User: The target is a DUF2922 domain-containing protein from Pseudomonas: MSSHDRFIVSFIANGQPDNRVLEADTETLSTQEAEALLRVTFNELKSVEISDVQVQKRTKPNETEHDVPGHFKQP

The starting antibody Fv, numbered sequentially along each chain, is: VH: EVQLQQSGAELVKPGASVKLSCTASGFTLKKHRVHWVKQRPEQGLEWIGRISMKKGSTKYDPKFQGKATITADTSSNSAYLQLSSLTSEDTAVYYCSRRDVLPLEDYWGQGTLVTVSA VL: DIQMTQSPSSLSASLGGKVTITCKASQDIEGFLAWYQHKPGKGPRLLIHYASILVPGIPSRFSGSGSGRDYSFSISNLEPEDIATYYCLQSYSNRTFGGGTKLEIK

This is the structural model for those sequences.
Amino acid sequence: MSSHDRFIVSFIANGQPDNRVLEADTETLSTQEAEALLRVTFNELKSVEISDVQVQKRTKPNETEHDVPGHFKQP
Amino acid sequence: EVQLQQSGAELVKPGASVKLSCTASGFTLKKHRVHWVKQRPEQGLEWIGRISMKKGSTKYDPKFQGKATITADTSSNSAYLQLSSLTSEDTAVYYCSRRDVLPLEDYWGQGTLVTVSA
Amino acid sequence: DIQMTQSPSSLSASLGGKVTITCKASQDIEGFLAWYQHKPGKGPRLLIHYASILVPGIPSRFSGSGSGRDYSFSISNLEPEDIATYYCLQSYSNRTFGGGTKLEIK
């Protein structure tokens, strides 16, 4: 399993616990960004009251993402 | 205004190396990933690889392993692509890009033409 | 390594018509697929992300659909500015472009 840009977003919508998987090309995703992405990505969530947003990176099957041969090399 | 500015066109000889730059203005790259893409008119678009600016970690398409080296300098808000042992197959336009999270948009540099000619 | 097979490689259509382009992934990519427009002398332009979500500012005559391995992209009411090469891009594991579809309008 290689590096993935996937996040599990857990939340409460209409009083019910729910979750979705989002893709974002970023190292971290804030709860504010995650809520906005839920609303843009899933039409049924566009106008729904959402609370208790939590964000977890979906997949980290090992800690060896390819690190840095050539990390911060200068000319 | 938000831009990715790339270094100018290069005319280089076979066997040489070249280092291309991609500098952001109007935003910081520190929390983002920068991707490099090769474009040849007859071959379409090919993803070369990317760097995580904060971590410095890289990933490459296997075709570019050993050919391309992607580096970053967060203090200059820049990413770099070095191409080694140049051949005529390396003649192309090279783009850098990053994708915003919100609003969901790509930003692309203007492209850098590298011409490998004896 | 994920391979993307894009069809057709070239396509000719009339103004006002509709075209459909497909991409097939070598494995399930869970909808992590984008569609790009590329014109000579410019950087690629993102049209659709997450298989079906239209980027703000892109005309609604562009659309995308699909899941799993199989994805489609359509342009309706073709206009002269739609002359371009179109690419799918998977982002499930690394990034892989499809081979591209050159669209001509006659």

All structures and binding outcomes here are computed predictions, not measurements.

The first trial pairs heavy L102V with light Y92F. Heavy L102 rests on target E33, A36 and L37, while light Y92 lies against target R6 and hydrogen-bonds to it through the backbone. What happens?

Expert: The pair comes out about level in the prediction, so the start remains the baseline, the best design so far. In a shifted pose, the valine keeps target E33 and A36 but loses L37. Light F92 holds target R6 as before, suggesting that this contact needs no hydroxyl.

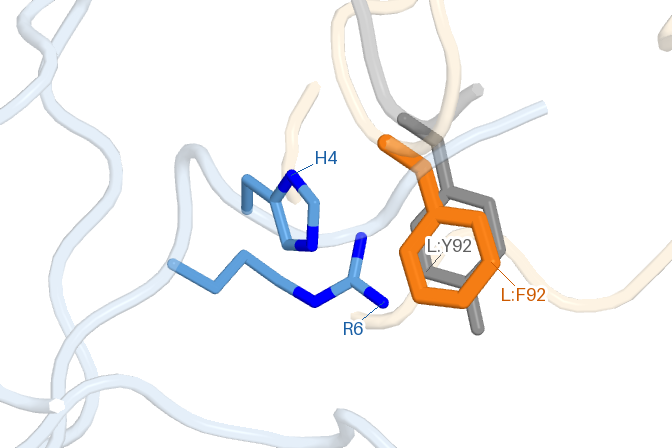
Light Y92F is shown with target H4 and R6, with the old side chain gray, the new one orange and target residues blue. Throughout, dashed lines are the polar contacts of just the one model drawn; the text follows the consensus of the predictions, so the two can differ.

User: What if heavy L102V comes with light S91K, replacing a serine that hydrogen-bonds to target E23?

Expert: This design comes out ahead in the prediction, and both substitutions enter the baseline. The binder repositions, with light K91 against target E23 and heavy V102 against target A36 and L37. Heavy V101 gains target A24, and heavy L104 gains target V40. A lysine plausibly suits the acidic surroundings, although neither substitution is tested alone.

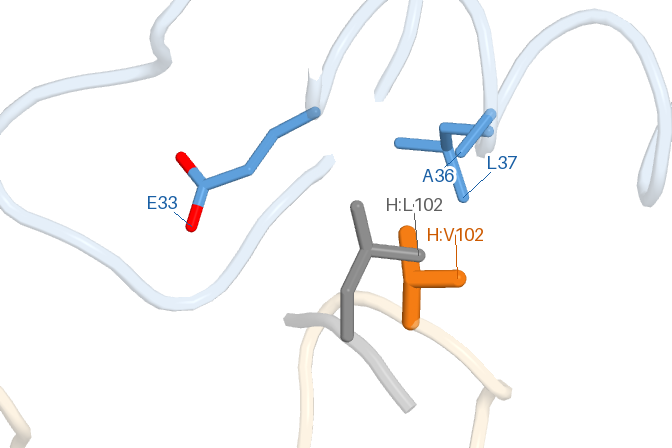
Heavy L102V is shown with target E33, A36 and L37.

User: Light R95 forms a salt bridge with target D25. How does light R95H fare?

Expert: It makes little difference, and the baseline stays. The histidine has no stable contact, and the salt bridge to target E23 passes from heavy R99 to light K91. Heavy S52 settles against target E27, so the rearrangement may offset the loss.

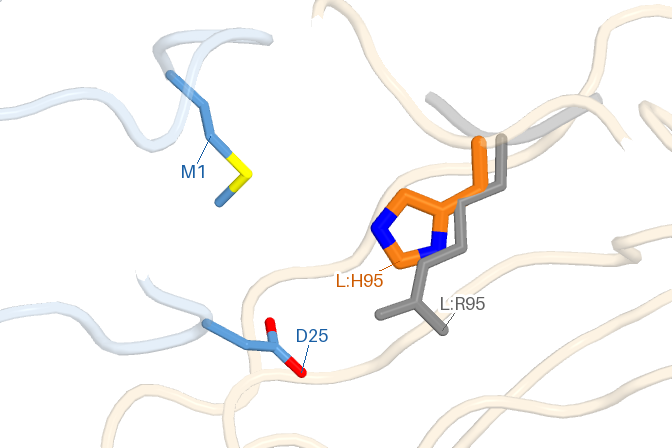
Light R95H appears with target M1 and D25.

User: Next are heavy R99Y and light P56L. The arginine pairs with target E23, while the proline has no lasting contact.

Expert: They come out behind in the prediction and are dropped. The binder cannot be placed with confidence, so there are no new contacts to interpret. Losing a positive charge near target E23 could matter, but so could replacing the proline.

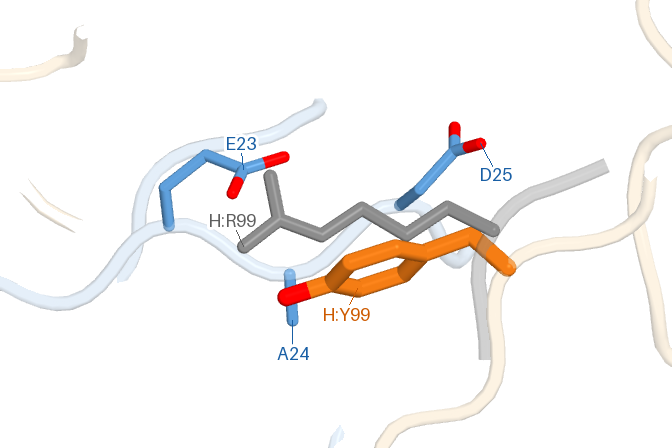
Heavy R99Y is drawn with target E23, A24 and D25.

User: What about heavy L104P with light R95E? The leucine touches target L37 and V40, and the arginine pairs with target D25.

Expert: The prediction puts this pair behind the baseline. Heavy P104 keeps only target L37, and light E95 brings a negative charge close to target D25. Heavy R99 switches from target E23 to D25 as the pose moves. Charge repulsion and reduced hydrophobic contact are both plausible costs.

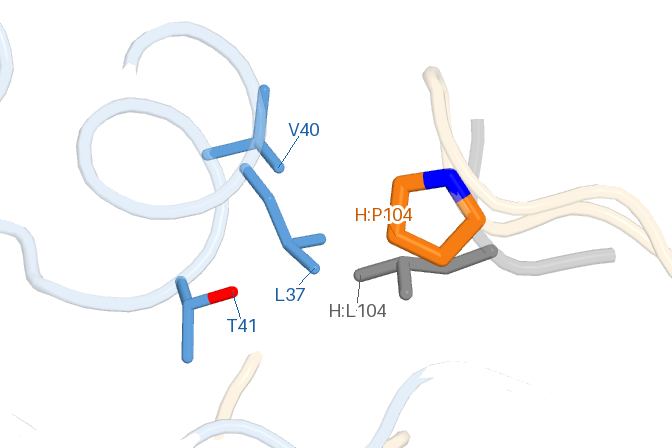
Heavy L104P is shown with target L37, V40 and T41.

User: Heavy V102 sits on target A36 and L37, and light Y92 on target R6. What do heavy V102R and light Y92R do together?

Expert: They fall behind. Heavy R102 finds no consistent partner, while light R92 moves to target H4 and forms a salt bridge with target E23. Light F32 also loses target R6. A long, charged side chain probably fits the hydrophobic helix surface poorly, though either substitution could be responsible.

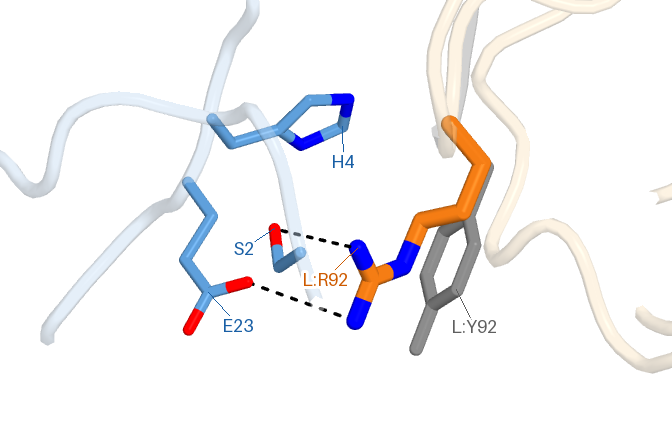
Light Y92R appears with target S2, H4 and E23, with the old binder overlaid on the new pose.

User: Suppose light Y92R, at that same contact with target R6, comes with light P56E, where the proline has no regular partner.

Expert: This also comes out behind in the prediction. Light E56 stays unengaged. Light R92 still touches target R6, but loses the backbone hydrogen bond and puts two positive charges together. That repulsion may outweigh a new salt bridge from light E30 to target R6.

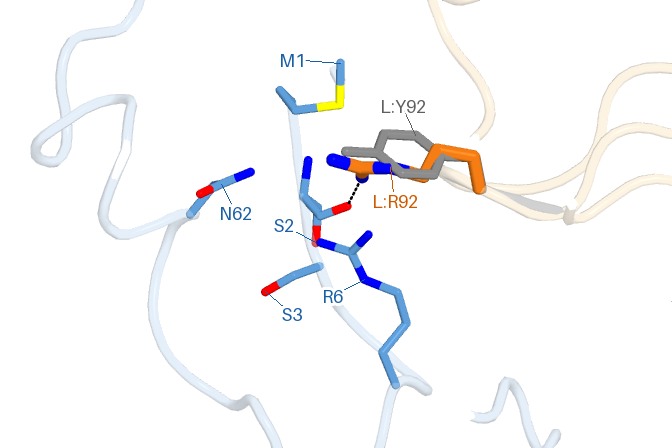
Light Y92R appears with target M1, S2, S3, R6 and N62, with the old binder overlaid on the new pose.

User: Heavy R33 forms salt bridges with target D5, D25 and E27. How does heavy R33K do alongside light Y92L, which replaces the ring on target R6?

Expert: The combination trails the baseline. Heavy K33 retains only the bridge to target D5, and light L92 merely grazes target M1, S2 and R6. Arginine's broad guanidinium group can engage several carboxylates more readily than lysine's amine, so charge alone may be insufficient. The missing ring could contribute too.

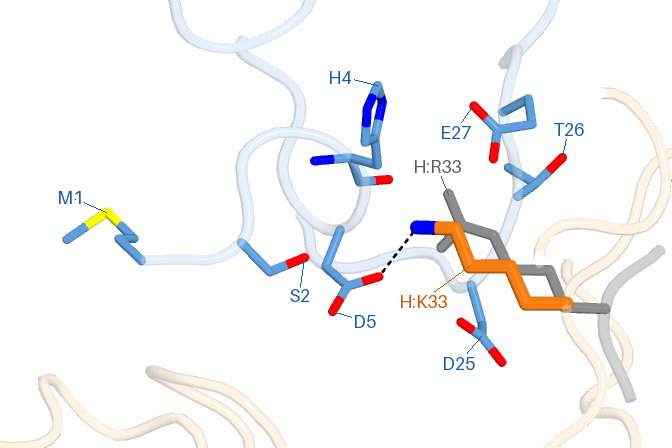
Heavy R33K is drawn with target M1, S2, H4, D5, D25, T26 and E27.

User: And heavy K59R alone? In the baseline, that lysine lies against target D67.

Expert: The prediction is essentially unchanged, and the lysine stays. The arginine only brushes target S2, while heavy K55 gains contact with target E27 and light K91 bridges to target E23. Heavy position 59 seems to accept either basic residue.

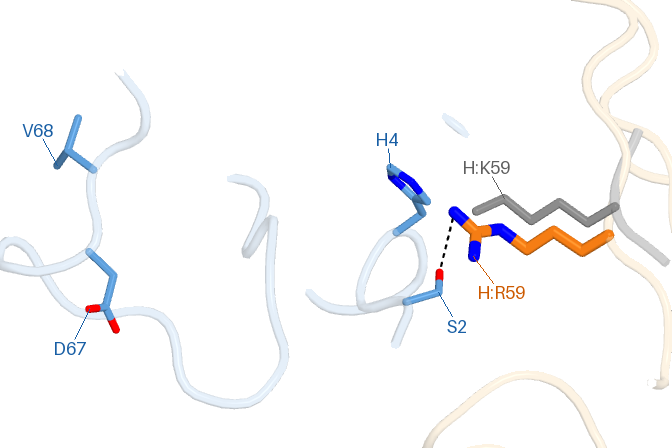
Heavy K59R is shown with target S2, H4, D67 and V68.

User: The next trial combines heavy S57T, at a serine with no stable contact, and light Y92T, at the tyrosine on target R6.

Expert: It comes out behind in the prediction. Heavy T57 remains free, and light T92 only skims target S3, H4 and R6. In the altered pose, heavy R99 loses its bridge to target E23 and light Y50 leaves target F42. Designs lacking a ring at light 92 repeatedly trail, suggesting that a flat aromatic face suits target R6, although each carries another substitution.

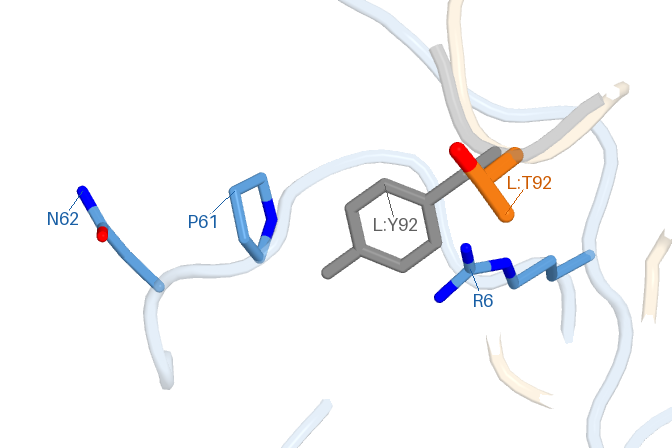
Light Y92T appears with target R6, P61 and N62.

User: Light I53 rests against target T41. What does light I53D do?

Expert: It puts the design behind the baseline. The aspartate still touches target T41, though the pose shifts. A likely cost is partly shielding a carboxylate from water without giving it a positive partner.

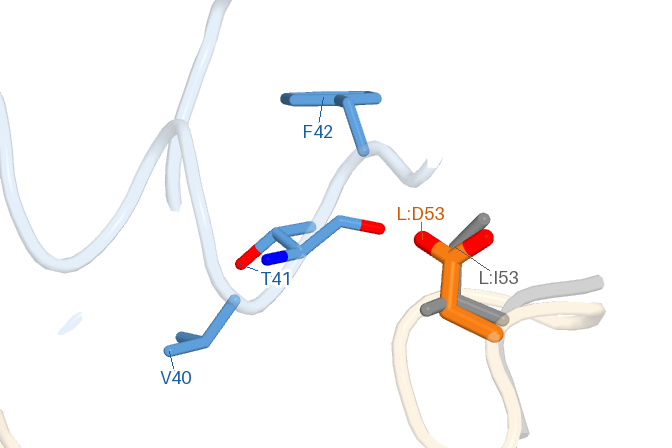
Light I53D is drawn with target V40, T41 and F42.

User: Neither heavy G56 nor heavy S57 consistently touches the target. How about heavy G56L with S57R?

Expert: The result is roughly a tie, so neither is kept. Heavy L56 makes no lasting contact, heavy R57 just reaches target E27, and heavy S52 moves against that same glutamate. These positions appear to have room for larger side chains but little to gain from them.

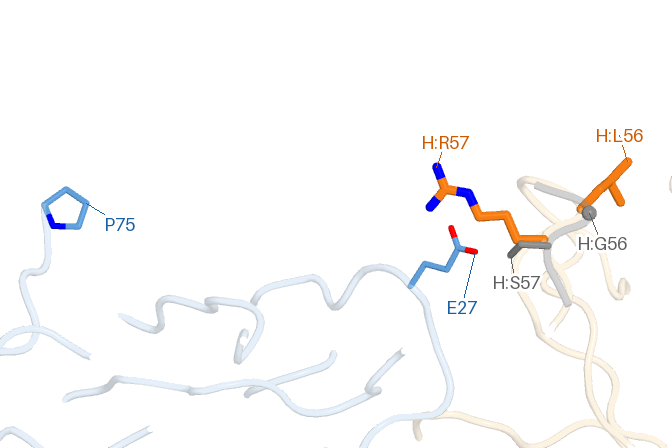
Heavy S57R and G56L are shown with target E27 and P75.

User: Light G31 also lacks a stable contact. What happens with light G31K?

Expert: It comes out ahead in the prediction and joins the baseline. The lysine has no steady partner either, but the pose changes and light K91 replaces heavy R99 in the salt bridge to target E23. The contacts do not clearly explain the gain; an indirect effect on loop shape or overall charge is possible.

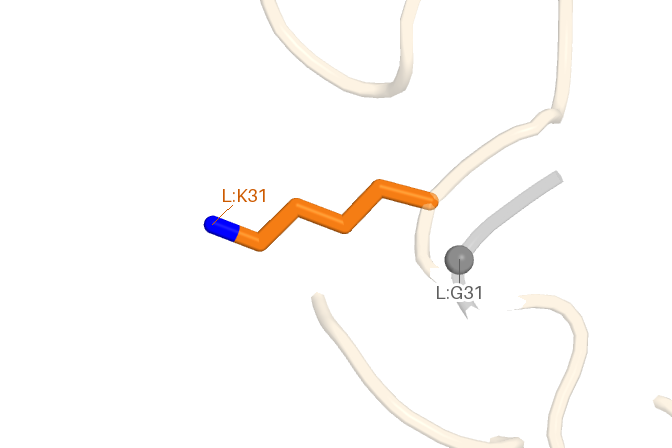
Light G31K is shown with no target residue near enough to draw.

User: On that baseline, how does light I53T fare, replacing the isoleucine against target T41?

Expert: The prediction places it ahead, and it is carried forward. Light T53 keeps the contact and adds a hydrogen bond to the backbone of target T41. Threonine is branched like isoleucine and offers a hydroxyl without aspartate's charge, which may explain the preference.

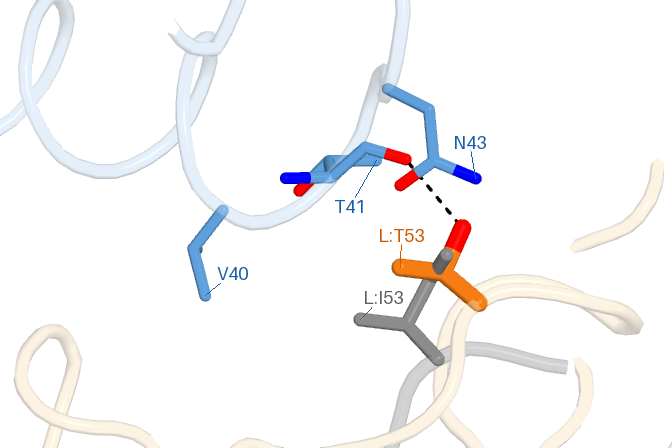
Light I53T appears with target V40, T41 and N43.

User: Light R95 now bridges both target E23 and D25. What does light R95E do by itself?

Expert: It comes out far behind in the prediction. Both salt bridges disappear, the glutamate finds no stable partner, and heavy V102 loses target L37. Here the substitution is isolated, and the likely cause is replacing attraction to an acidic patch with repulsion. Histidine, tolerated on an earlier baseline, is mostly neutral and would avoid that repulsion.

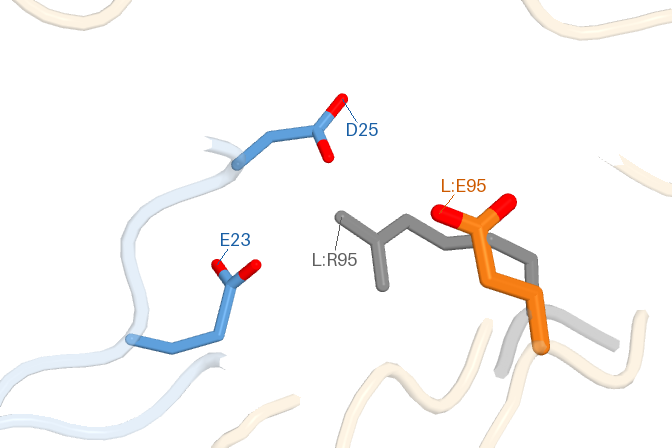
Light R95E is drawn with target E23 and D25.

User: What if light R95E is paired with light Y92F, changing both the arginine on those acids and the tyrosine on target R6?

Expert: The pair lands far behind the baseline. Light F92 preserves the contacts with target R6, while light E95 gives up the acids and hydrogen-bonds to target H4. Heavy V102 loses target L37, and light F32 loses target V21 and L22. Given its effect alone, the charge reversal is probably the main cost.

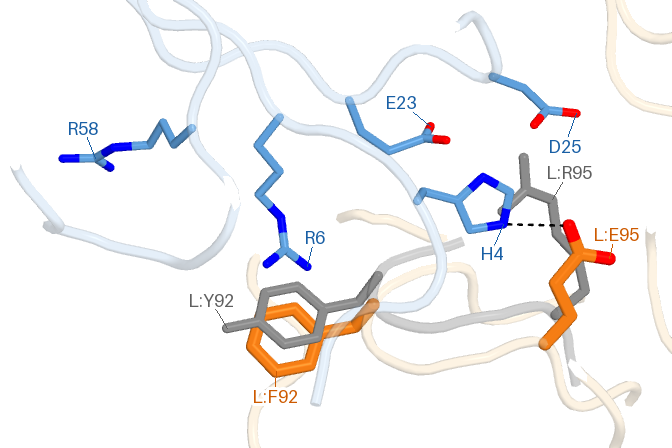
Light Y92F and R95E are shown with target H4, R6, E23, D25 and R58.

User: Light N94 has no persistent contact. How does light N94D compare?

Expert: It comes out about even and is not adopted. The aspartate forms hydrogen bonds with target S3, including one between backbones, but heavy L104 loses target V40. The changes may cancel, or bonds to a probably flexible chain end may be worth little.

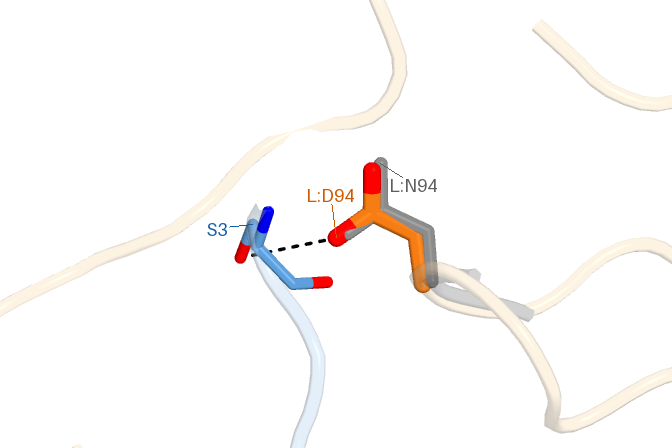
Light N94D appears with target S3.

User: And light N94D with light R95E, replacing the free asparagine and the arginine that bridges target E23 and D25?

Expert: That design comes out far behind in the prediction. Light D94 hardly reaches target S3, light E95 has no settled contact, and heavy V102 again loses target L37. The neighboring aspartate evidently does not make up for the charge reversal.

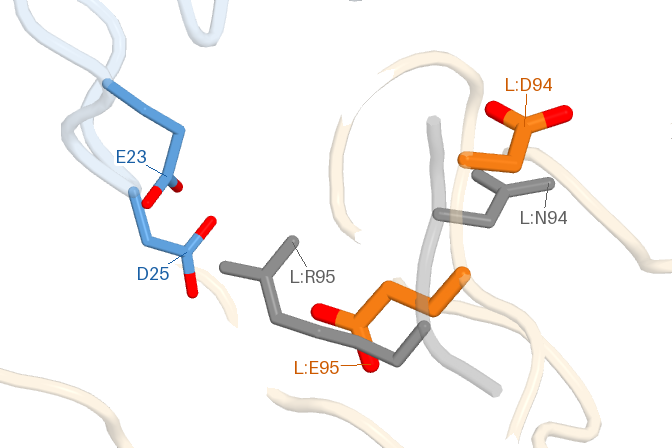
Light R95E and N94D are drawn with target E23 and D25.

User: Which design is best overall?

Expert: It carries heavy L102V and light G31K, I53T and S91K: VH: EVQLQQSGAELVKPGASVKLSCTASGFTLKKHRVHWVKQRPEQGLEWIGRISMKKGSTKYDPKFQGKATITADTSSNSAYLQLSSLTSEDTAVYYCSRRDVVPLEDYWGQGTLVTVSA VL: DIQMTQSPSSLSASLGGKVTITCKASQDIEKFLAWYQHKPGKGPRLLIHYASTLVPGIPSRFSGSGSGRDYSFSISNLEPEDIATYYCLQKYSNRTFGGGTKLEIK

It comes out far ahead of the start in the prediction, with moderate confidence in the modelled interface.

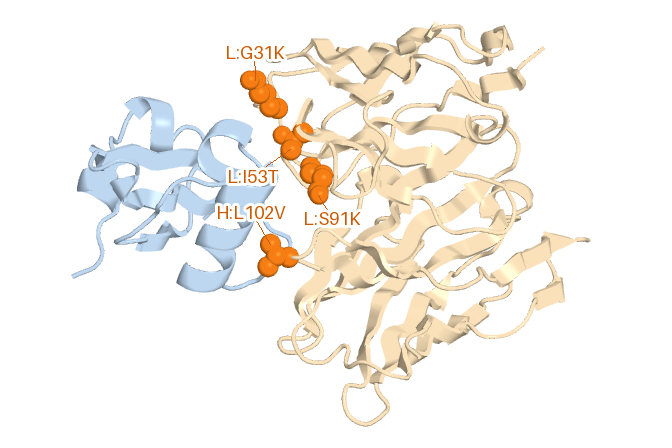
The whole final complex shows the target in pale blue, the binder in pale orange and the side chains changed from the start as orange spheres.

User: What does this target want from a binder?

Expert: The predictions favor positive side chains facing its acidic patch: heavy R33 at target D5, D25 and E27, light K91 at target E23, and light R95 at target E23 and D25. Heavy H35 and S52 add hydrogen bonds there. Lysine is also favored at light 31, without a direct contact to explain it.

They favor aliphatic residues on and beside the helix, with heavy V101 on target A24 and T26, heavy V102 on target E33, A36 and L37, and heavy L104 on target V40. Target T41 takes a small, neutral hydrogen-bonding partner in light T53, flanked by light H49 and Y50. Aromatic rings at light 32 and 92 cover target R6, and phenylalanine appears acceptable in place of light Y92.

Above all, the predictions disfavor glutamate at light 95, followed by aspartate at light 53. Paired substitutions also argue, less conclusively, against removing the ring at light 92, replacing heavy R33 or R99, or placing arginine at heavy 102 or proline at heavy 104.